Minibinder mutations against a Leucobacter FUR-family regulator

The binder covered an exposed β-strand edge and the neighbouring loops of a FUR-family transcriptional regulator from Leucobacter. All structures and binding effects described here were computed, and would need confirming by experiment.

Target sequence: MAEGYGVPARRIREAGLRVTAARVRVWEALHATPHSSVSELALCLGASGPQASLQTLHNAVNDLTRAGLLRRVELPGSAVARYETRVGDAHHHLQCTRCGHVVDVDCAHVTGACLDGDIAGLGVVSSVEVVFRGLCAECAEELA

Starting binder: RHIPGLSVRIRRLGPKAREITPEERREIEEALERLAEIALEMIKQLPVGDEVVMLHTILGFPFELVMPATEEFYELYRASQ

Here is the predicted structure of the unmutated complex.
Amino acid sequence: MAEGYGVPARRIREAGLRVTAARVRVWEALHATPHSSVSELALCLGASGPQASLQTLHNAVNDLTRAGLLRRVELPGSAVARYETRVGDAHHHLQCTRCGHVVDVDCAHVTGACLDGDIAGLGVVSSVEVVFRGLCAECAEELA
Amino acid sequence: RHIPGLSVRIRRLGPKAREITPEERREIEEALERLAEIALEMIKQLPVGDEVVMLHTILGFPFELVMPATEEFYELYRASQ
Repeated sequence: MAEGYGVPARRIREAGLRVTAARVRVWEALHATPHSSVSELALCLGASGPQASLQTLHNAVNDLTRAGLLRRVELPGSAVARYETRVGDAHHHLQCTRCGHVVDVDCAHVTGACLDGDIAGLGVVSSVEVVFRGLCAECAEELA
Repeated sequence: RHIPGLSVRIRRLGPKAREITPEERREIEEALERLAEIALEMIKQLPVGDEVVMLHTILGFPFELVMPATEEFYELYRASQ
């Protein structure tokens, strides 16, 4: 496999997209800090150098999501979409009720909570997201 | 009778949202009942926390099913079995 420097470019090309700096930077930023919104990406990328416009970042995120390189994450009570590079599995999320951070939760850790097959028979249901709400490890430690 | 804390939250649609027909309402209610049964089976294996939220899109309408994930709720649920 190519080194990590080349991995996003190769994945983008294999997905049928032209490799651009914006697409590579967005993928790398979300790989390093998952579950970010476009506004949070703009702040992060702007703090570390020149940034693309919000429109360019929105376009890059949308193109990468359509190509299967990002997953869109929706959270209860939020109209703002978040994104992650972890795709292709049926993982869930924990949203910390104290700090708001989002953490991945593997289906195997919640035995029987893999919903893909169980929902398929409910023809009128087109999507299901499962979000656990509680304290993340950092916040639980601070309250101990 | 309902166990306190177990609920289905219907997210309010904006003023531009289309109306739900009586037929769609019946289908949505049936789907929500089946989703609630699935959620209750999940609760048997869930870790303790504050709550679990399932976000559903049914016939294009967004719904939330909310279950507490506290030890108190798990004890009430087991007692109701």

The binder's second strand paired with target residues S126 to R133, while its first helix lay against the loops around target T111, L115 and L122. Each step mutated the baseline, the best binder so far, and was compared with it.

Step 1 was M42L+L55Y+T57S. In the helix, M42 had touched target L115. In the strand, L55 had rested on target L75 and E129, and T57 had hydrogen-bonded to target S126 and S127. Taken together, the mutations appeared to disfavor predicted binding and were dropped. The variant had no reliable placement on the target, and no single mutation could be blamed.

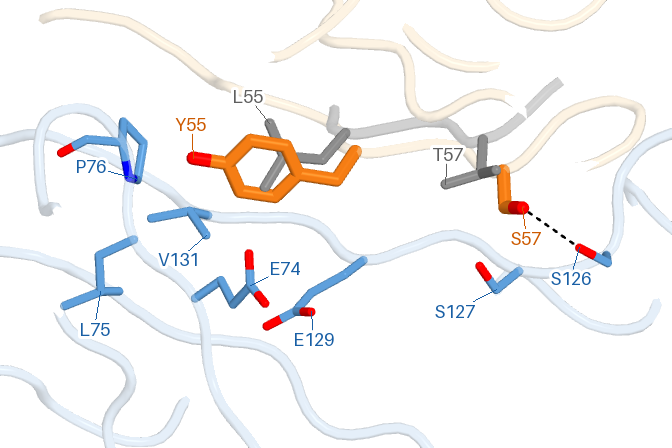
L55Y and T57S near target L75, S126, S127 and E129, with old side chains gray, new ones orange and target residues blue. Only one of the repeated predictions is pictured each time, with dashes for its possible hydrogen bonds; some don't hold up in repeat predictions, and the text doesn't count them.

Step 2 tried L55E alone, replacing the leucine that lay against target L75 and paired its backbone with target E129. The variant showed much poorer predicted binding and was discarded. No convincing complex emerged. A carboxylate here probably gave up hydrophobic contact and was repelled by target E74 and E129.

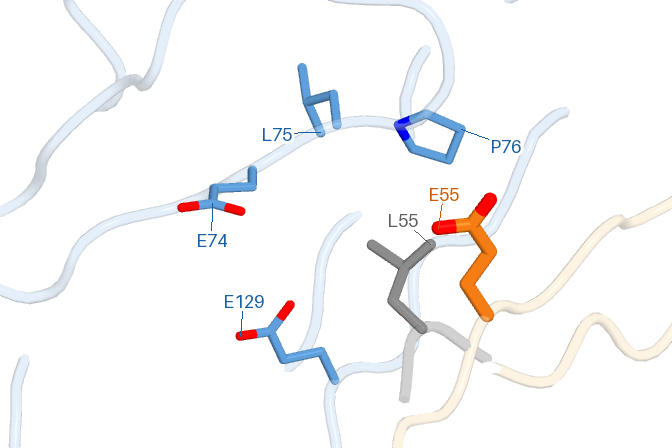
L55E with target E74, L75, P76 and E129.

Step 3 was E51Q, at a strand residue that had made both a backbone hydrogen bond and a salt bridge to target R133. The model suggested that it left affinity far lower than before, so E51 stayed. The binder's position became uncertain. Glutamine keeps roughly the shape of glutamate without the charge, which pointed to the salt bridge as an anchor.

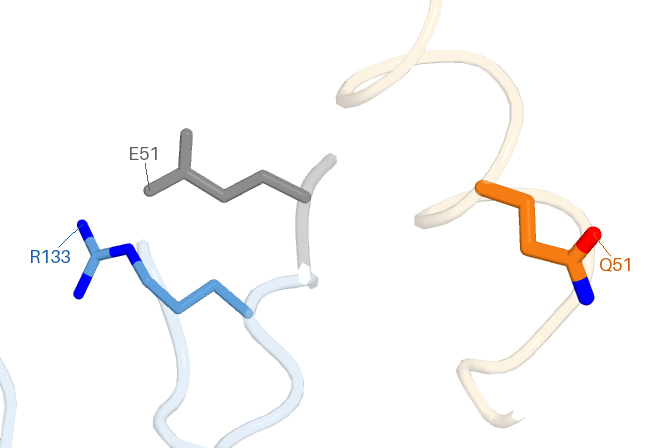
E51Q beside target R133, with the variant laid onto the earlier design's pose.

Step 4 was S7A, in the binder's first strand, where the serine had made no lasting target contact. Taken on its own, it appeared binding-neutral in the prediction and was not kept. Alanine stayed clear of the target too, so the lost hydroxyl presumably mattered little.

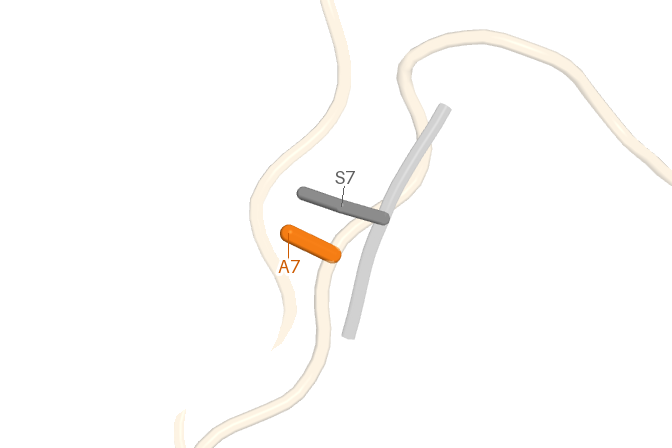
S7A, with no target residue close enough to draw.

Step 5 was E27R, at a helix residue that had only grazed target V124. The variant showed essentially unchanged predicted binding, and the baseline stood. Arginine leaned more fully on V124, but a flexible, charged side chain probably gained little from meeting a valine.

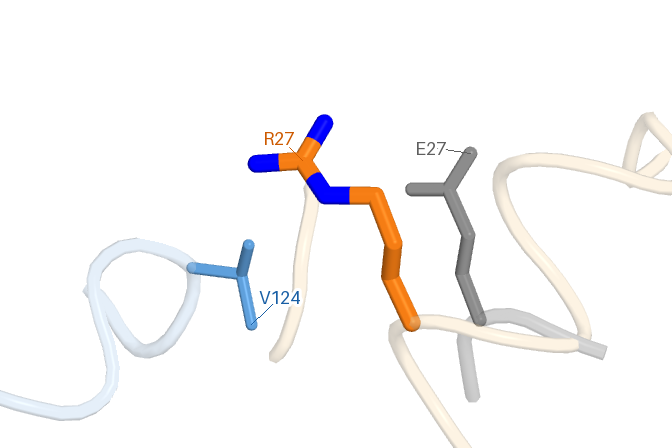
E27R beside target V124.

Step 6 was D50E, at the start of the pairing strand. The aspartate had hydrogen-bonded to target T97, touched target G134 and made a backbone hydrogen bond with target R133. The model suggested that the mutation left affinity far higher than before, and it entered the baseline. Glutamate gave up those hydrogen bonds and lay against R133 and G134. Elsewhere, binder M42 reached target V110 and binder Q45 hydrogen-bonded to target T111, while binder L55 left target L75. The longer side chain may have fitted better along R133 and let the helix settle.

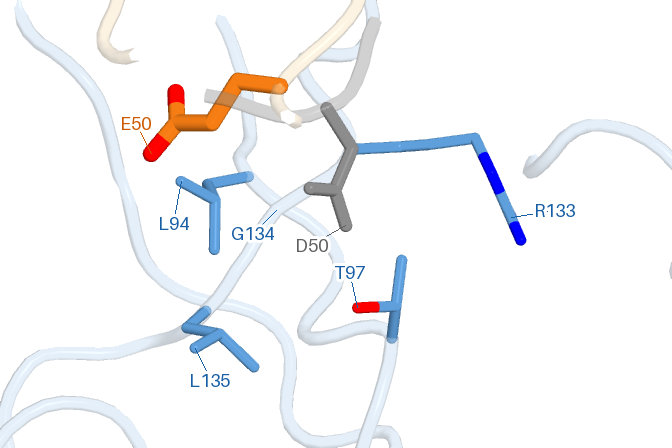
D50E among target L94, T97, R133 and G134.

Step 7 was E37P+E50F+H56P. Helix residue E37 had been clear of the target, E50 had lain against target R133 and G134, and strand residue H56 had touched target V128. Together they appeared binding-neutral in the model and were not adopted. Phenylalanine added contact with target L94, P56 only skimmed the target strand, and P37 stayed away. Binder R11 formed a salt bridge with target E74, and binder M54 moved from target V130 to V128. Proline suits helices and paired strands poorly, so it may have offset any gains.

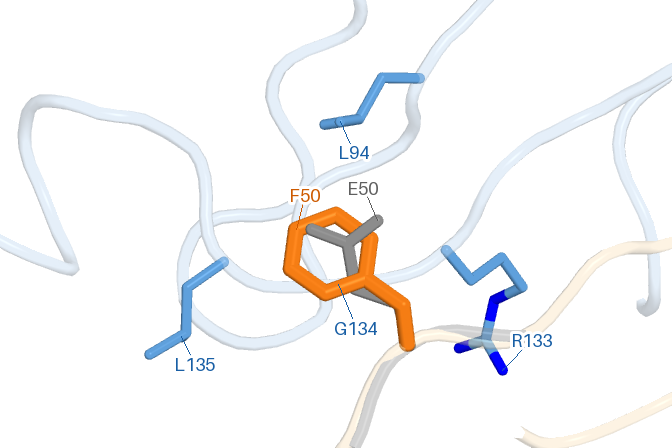
E50F with target L94, R133, G134 and L135.

Step 8 was L40A+E50F+H56A. Helix residue L40 had made no lasting contact, while E50 still sat on target R133 and G134, and H56 on target V128. This variant showed better predicted binding and became the baseline. F50 again reached target L94, and A56 only brushed target S127 and V128. Binder M54 gained contact with target V128, and binder I58 with target V125. The ring's hydrophobic contact and a closer fit between the strands were plausible reasons, though the credit could not be divided.

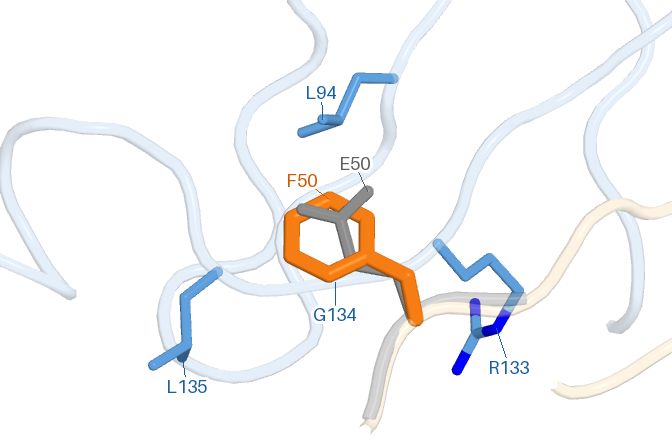
E50F shown against target L94, R133, G134 and L135.

Step 9 was E51L, replacing the salt-bridge partner of target R133. The model suggested that it left affinity far lower than before, and it was rejected. No dependable binding geometry was found. As with glutamine, the missing negative charge was the likely cause, and hydrophobic bulk did not make up for it.

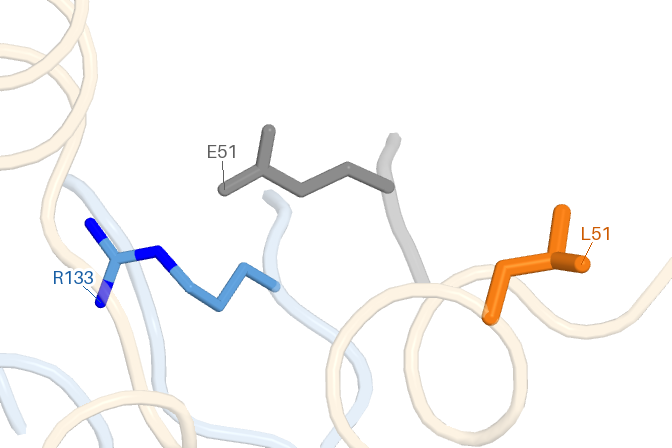
E51L beside target R133, with the variant superposed on the earlier design's pose.

Step 10 was R34A+L35M+E51Q. In the helix, R34 had touched target A120 and L35 had grazed target I119 and V128, while E51 had held target R133. The combination appeared to strongly disfavor predicted binding and was dropped. The complex was again unresolved. E51Q alone had done the same to the starting design, so little could be learned about the helix mutations.

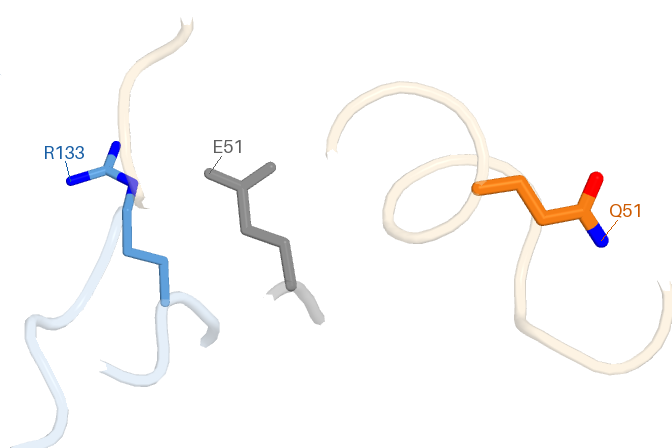
E51Q and target R133, with the variant overlaid on the earlier design's pose.

Step 11 was F50G, removing the ring that had covered target L94, R133 and G134. The variant showed poorer predicted binding, so F50 remained. Glycine lost L94 and hardly reached the other two. This supported a role for side-chain packing here, although glycine may also have loosened the strand.

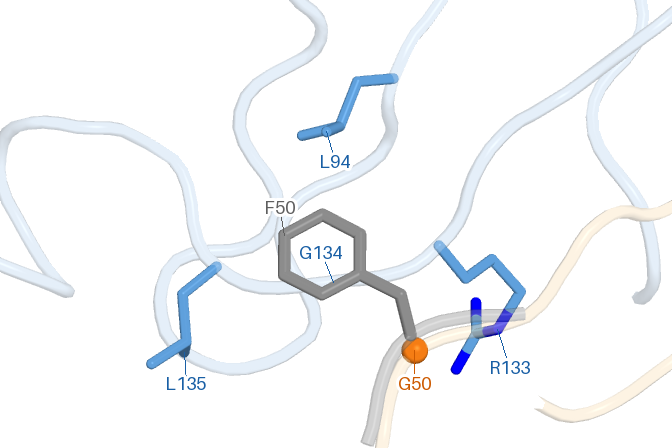
F50G near target L94, R133, G134 and L135.

Step 12 was R11K+E41D+E51P. Loop residue R11 had formed a salt bridge with target E74, helix residue E41 had brushed target T111, and E51 had paired with target R133. The model suggested that the set left affinity far lower than before, and it was discarded. K11 and D41 made no lasting contact, while P51 kept a backbone hydrogen bond to R133 without the salt bridge. The binder shifted, and its helix lost contacts with target V110, A113 and L115. The result fitted the other replacements of E51, though losing the bridge to E74 may have contributed.

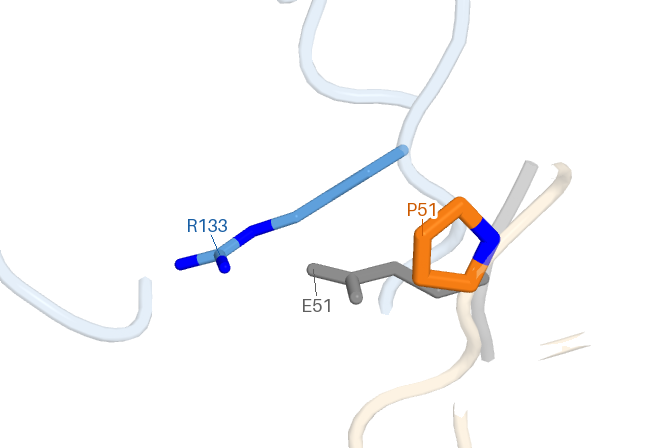
E51P beside target R133.

Step 13 was I38V+Q45S+T57H. In the helix, I38 had rested on target L115 and Q45 had hydrogen-bonded to target T111, while strand residue T57 had bonded to target S126 and S127. Jointly they appeared neutral for predicted binding and were not carried forward. S45 and H57 preserved the hydrogen bonds. The smaller V38 only skimmed L115, but binder M42 now touched it. Keeping the polar contacts and replacing the lost packing probably explained the tolerance.

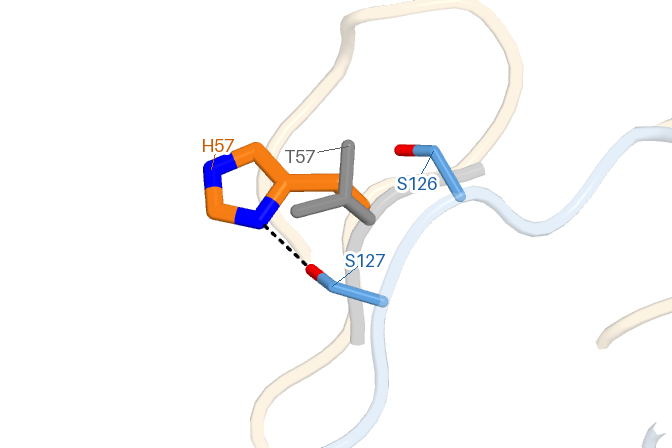
T57H with target S126 and S127.

Step 14 was A56Y, where alanine had lightly touched target S127 and V128. The variant showed poorer predicted binding, and A56 was retained. Tyrosine lay against V128, but binder M54 lost that residue and binder I58 lost target V125. Both contacts had appeared in the step that removed H56, which suggested that a ring here kept its neighbours from fitting closely.

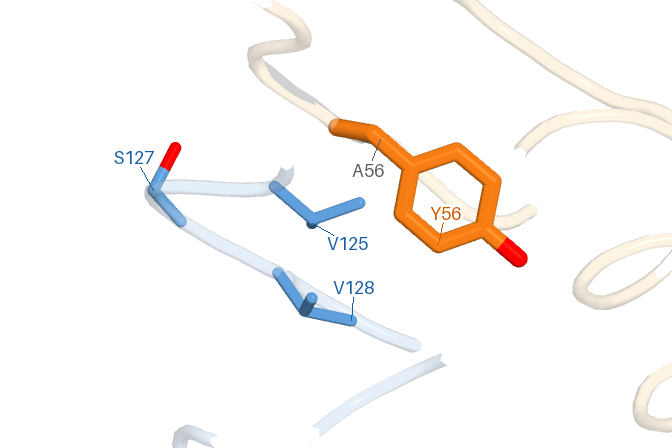
A56Y with target V125, S127 and V128.

Step 15 was L35E+F50Y+V53W. L35 had grazed target I119 and V128, and F50 had covered target L94, R133 and G134. Strand residue V53 had touched target P76 and R133 and paired with target V131. The model suggested that these left affinity lower than before, so none was kept. Y50 retained the phenylalanine's contacts, and W53 spread over target P76, E129 and V131. Binder M54 and I58 again lost target V128 and V125. The bulky tryptophan, or the charge of E35 beside those valines, may have disturbed the fit.

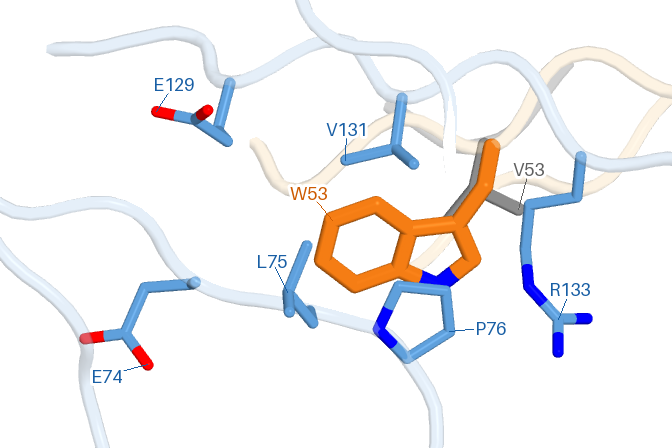
V53W among target P76, E129, V131 and R133.

Step 16 was E41D+Q45L+L55I. E41 had brushed target T111, Q45 had hydrogen-bonded to it, and L55 had touched target E74 while pairing with target E129. Together they appeared to disfavor predicted binding and were dropped. D41 lost contact, and L45 touched target V110 and T111 without hydrogen bonds. I55 kept the backbone pairing but moved onto target L75 and P76. Losing the bonds to T111, which serine had preserved, was a plausible cause, though it was not isolated.

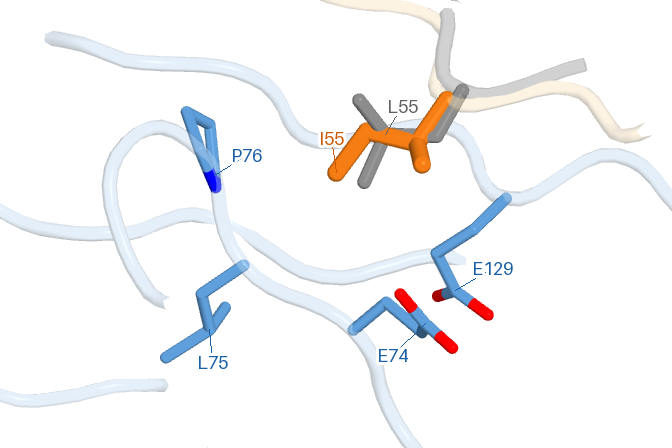
L55I with target E74, L75, P76 and E129.

The best design was the baseline from step 8, which differed from the start by L40A+D50F+H56A. It had a confidently modelled interface and far better predicted binding than the starting binder.

Final binder: RHIPGLSVRIRRLGPKAREITPEERREIEEALERLAEIAAEMIKQLPVGFEVVMLATILGFPFELVMPATEEFYELYRASQ

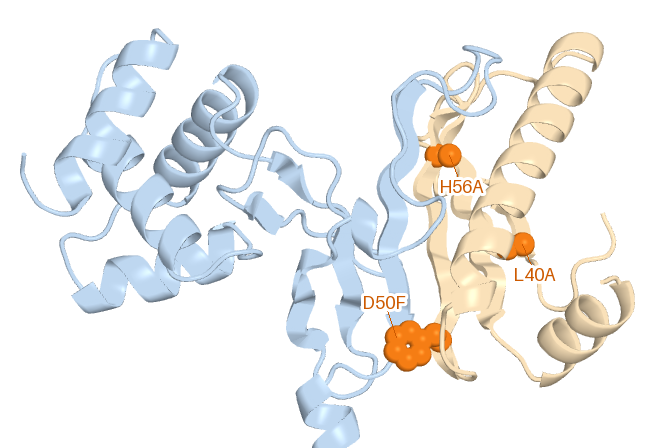
The final complex, with the target pale blue, the binder pale orange and side chains that differ from the start as orange spheres.

Overall, the predictions favored a binder strand paired along target V124 to R133, with glutamate at binder position 51 to meet target R133. At position 50 they favored a side chain large enough to pack on target R133 and G134, with phenylalanine also reaching target L94. Leucine suited position 55, and a small residue suited position 56, leaving room for binder M54 and I58 against the target's valines.

With less direct support, they favored hydrogen-bonding side chains at binder positions 45 and 57, facing target T111 and S127. The best model also set hydrophobic binder residues I38, M42 and L46 against target L115, V110 and F132, and binder R11 against target E74. The changes to avoid, by these predictions, were removing the charge at 51, placing an acid at 55, cutting 50 back to glycine and putting a bulky ring at 56.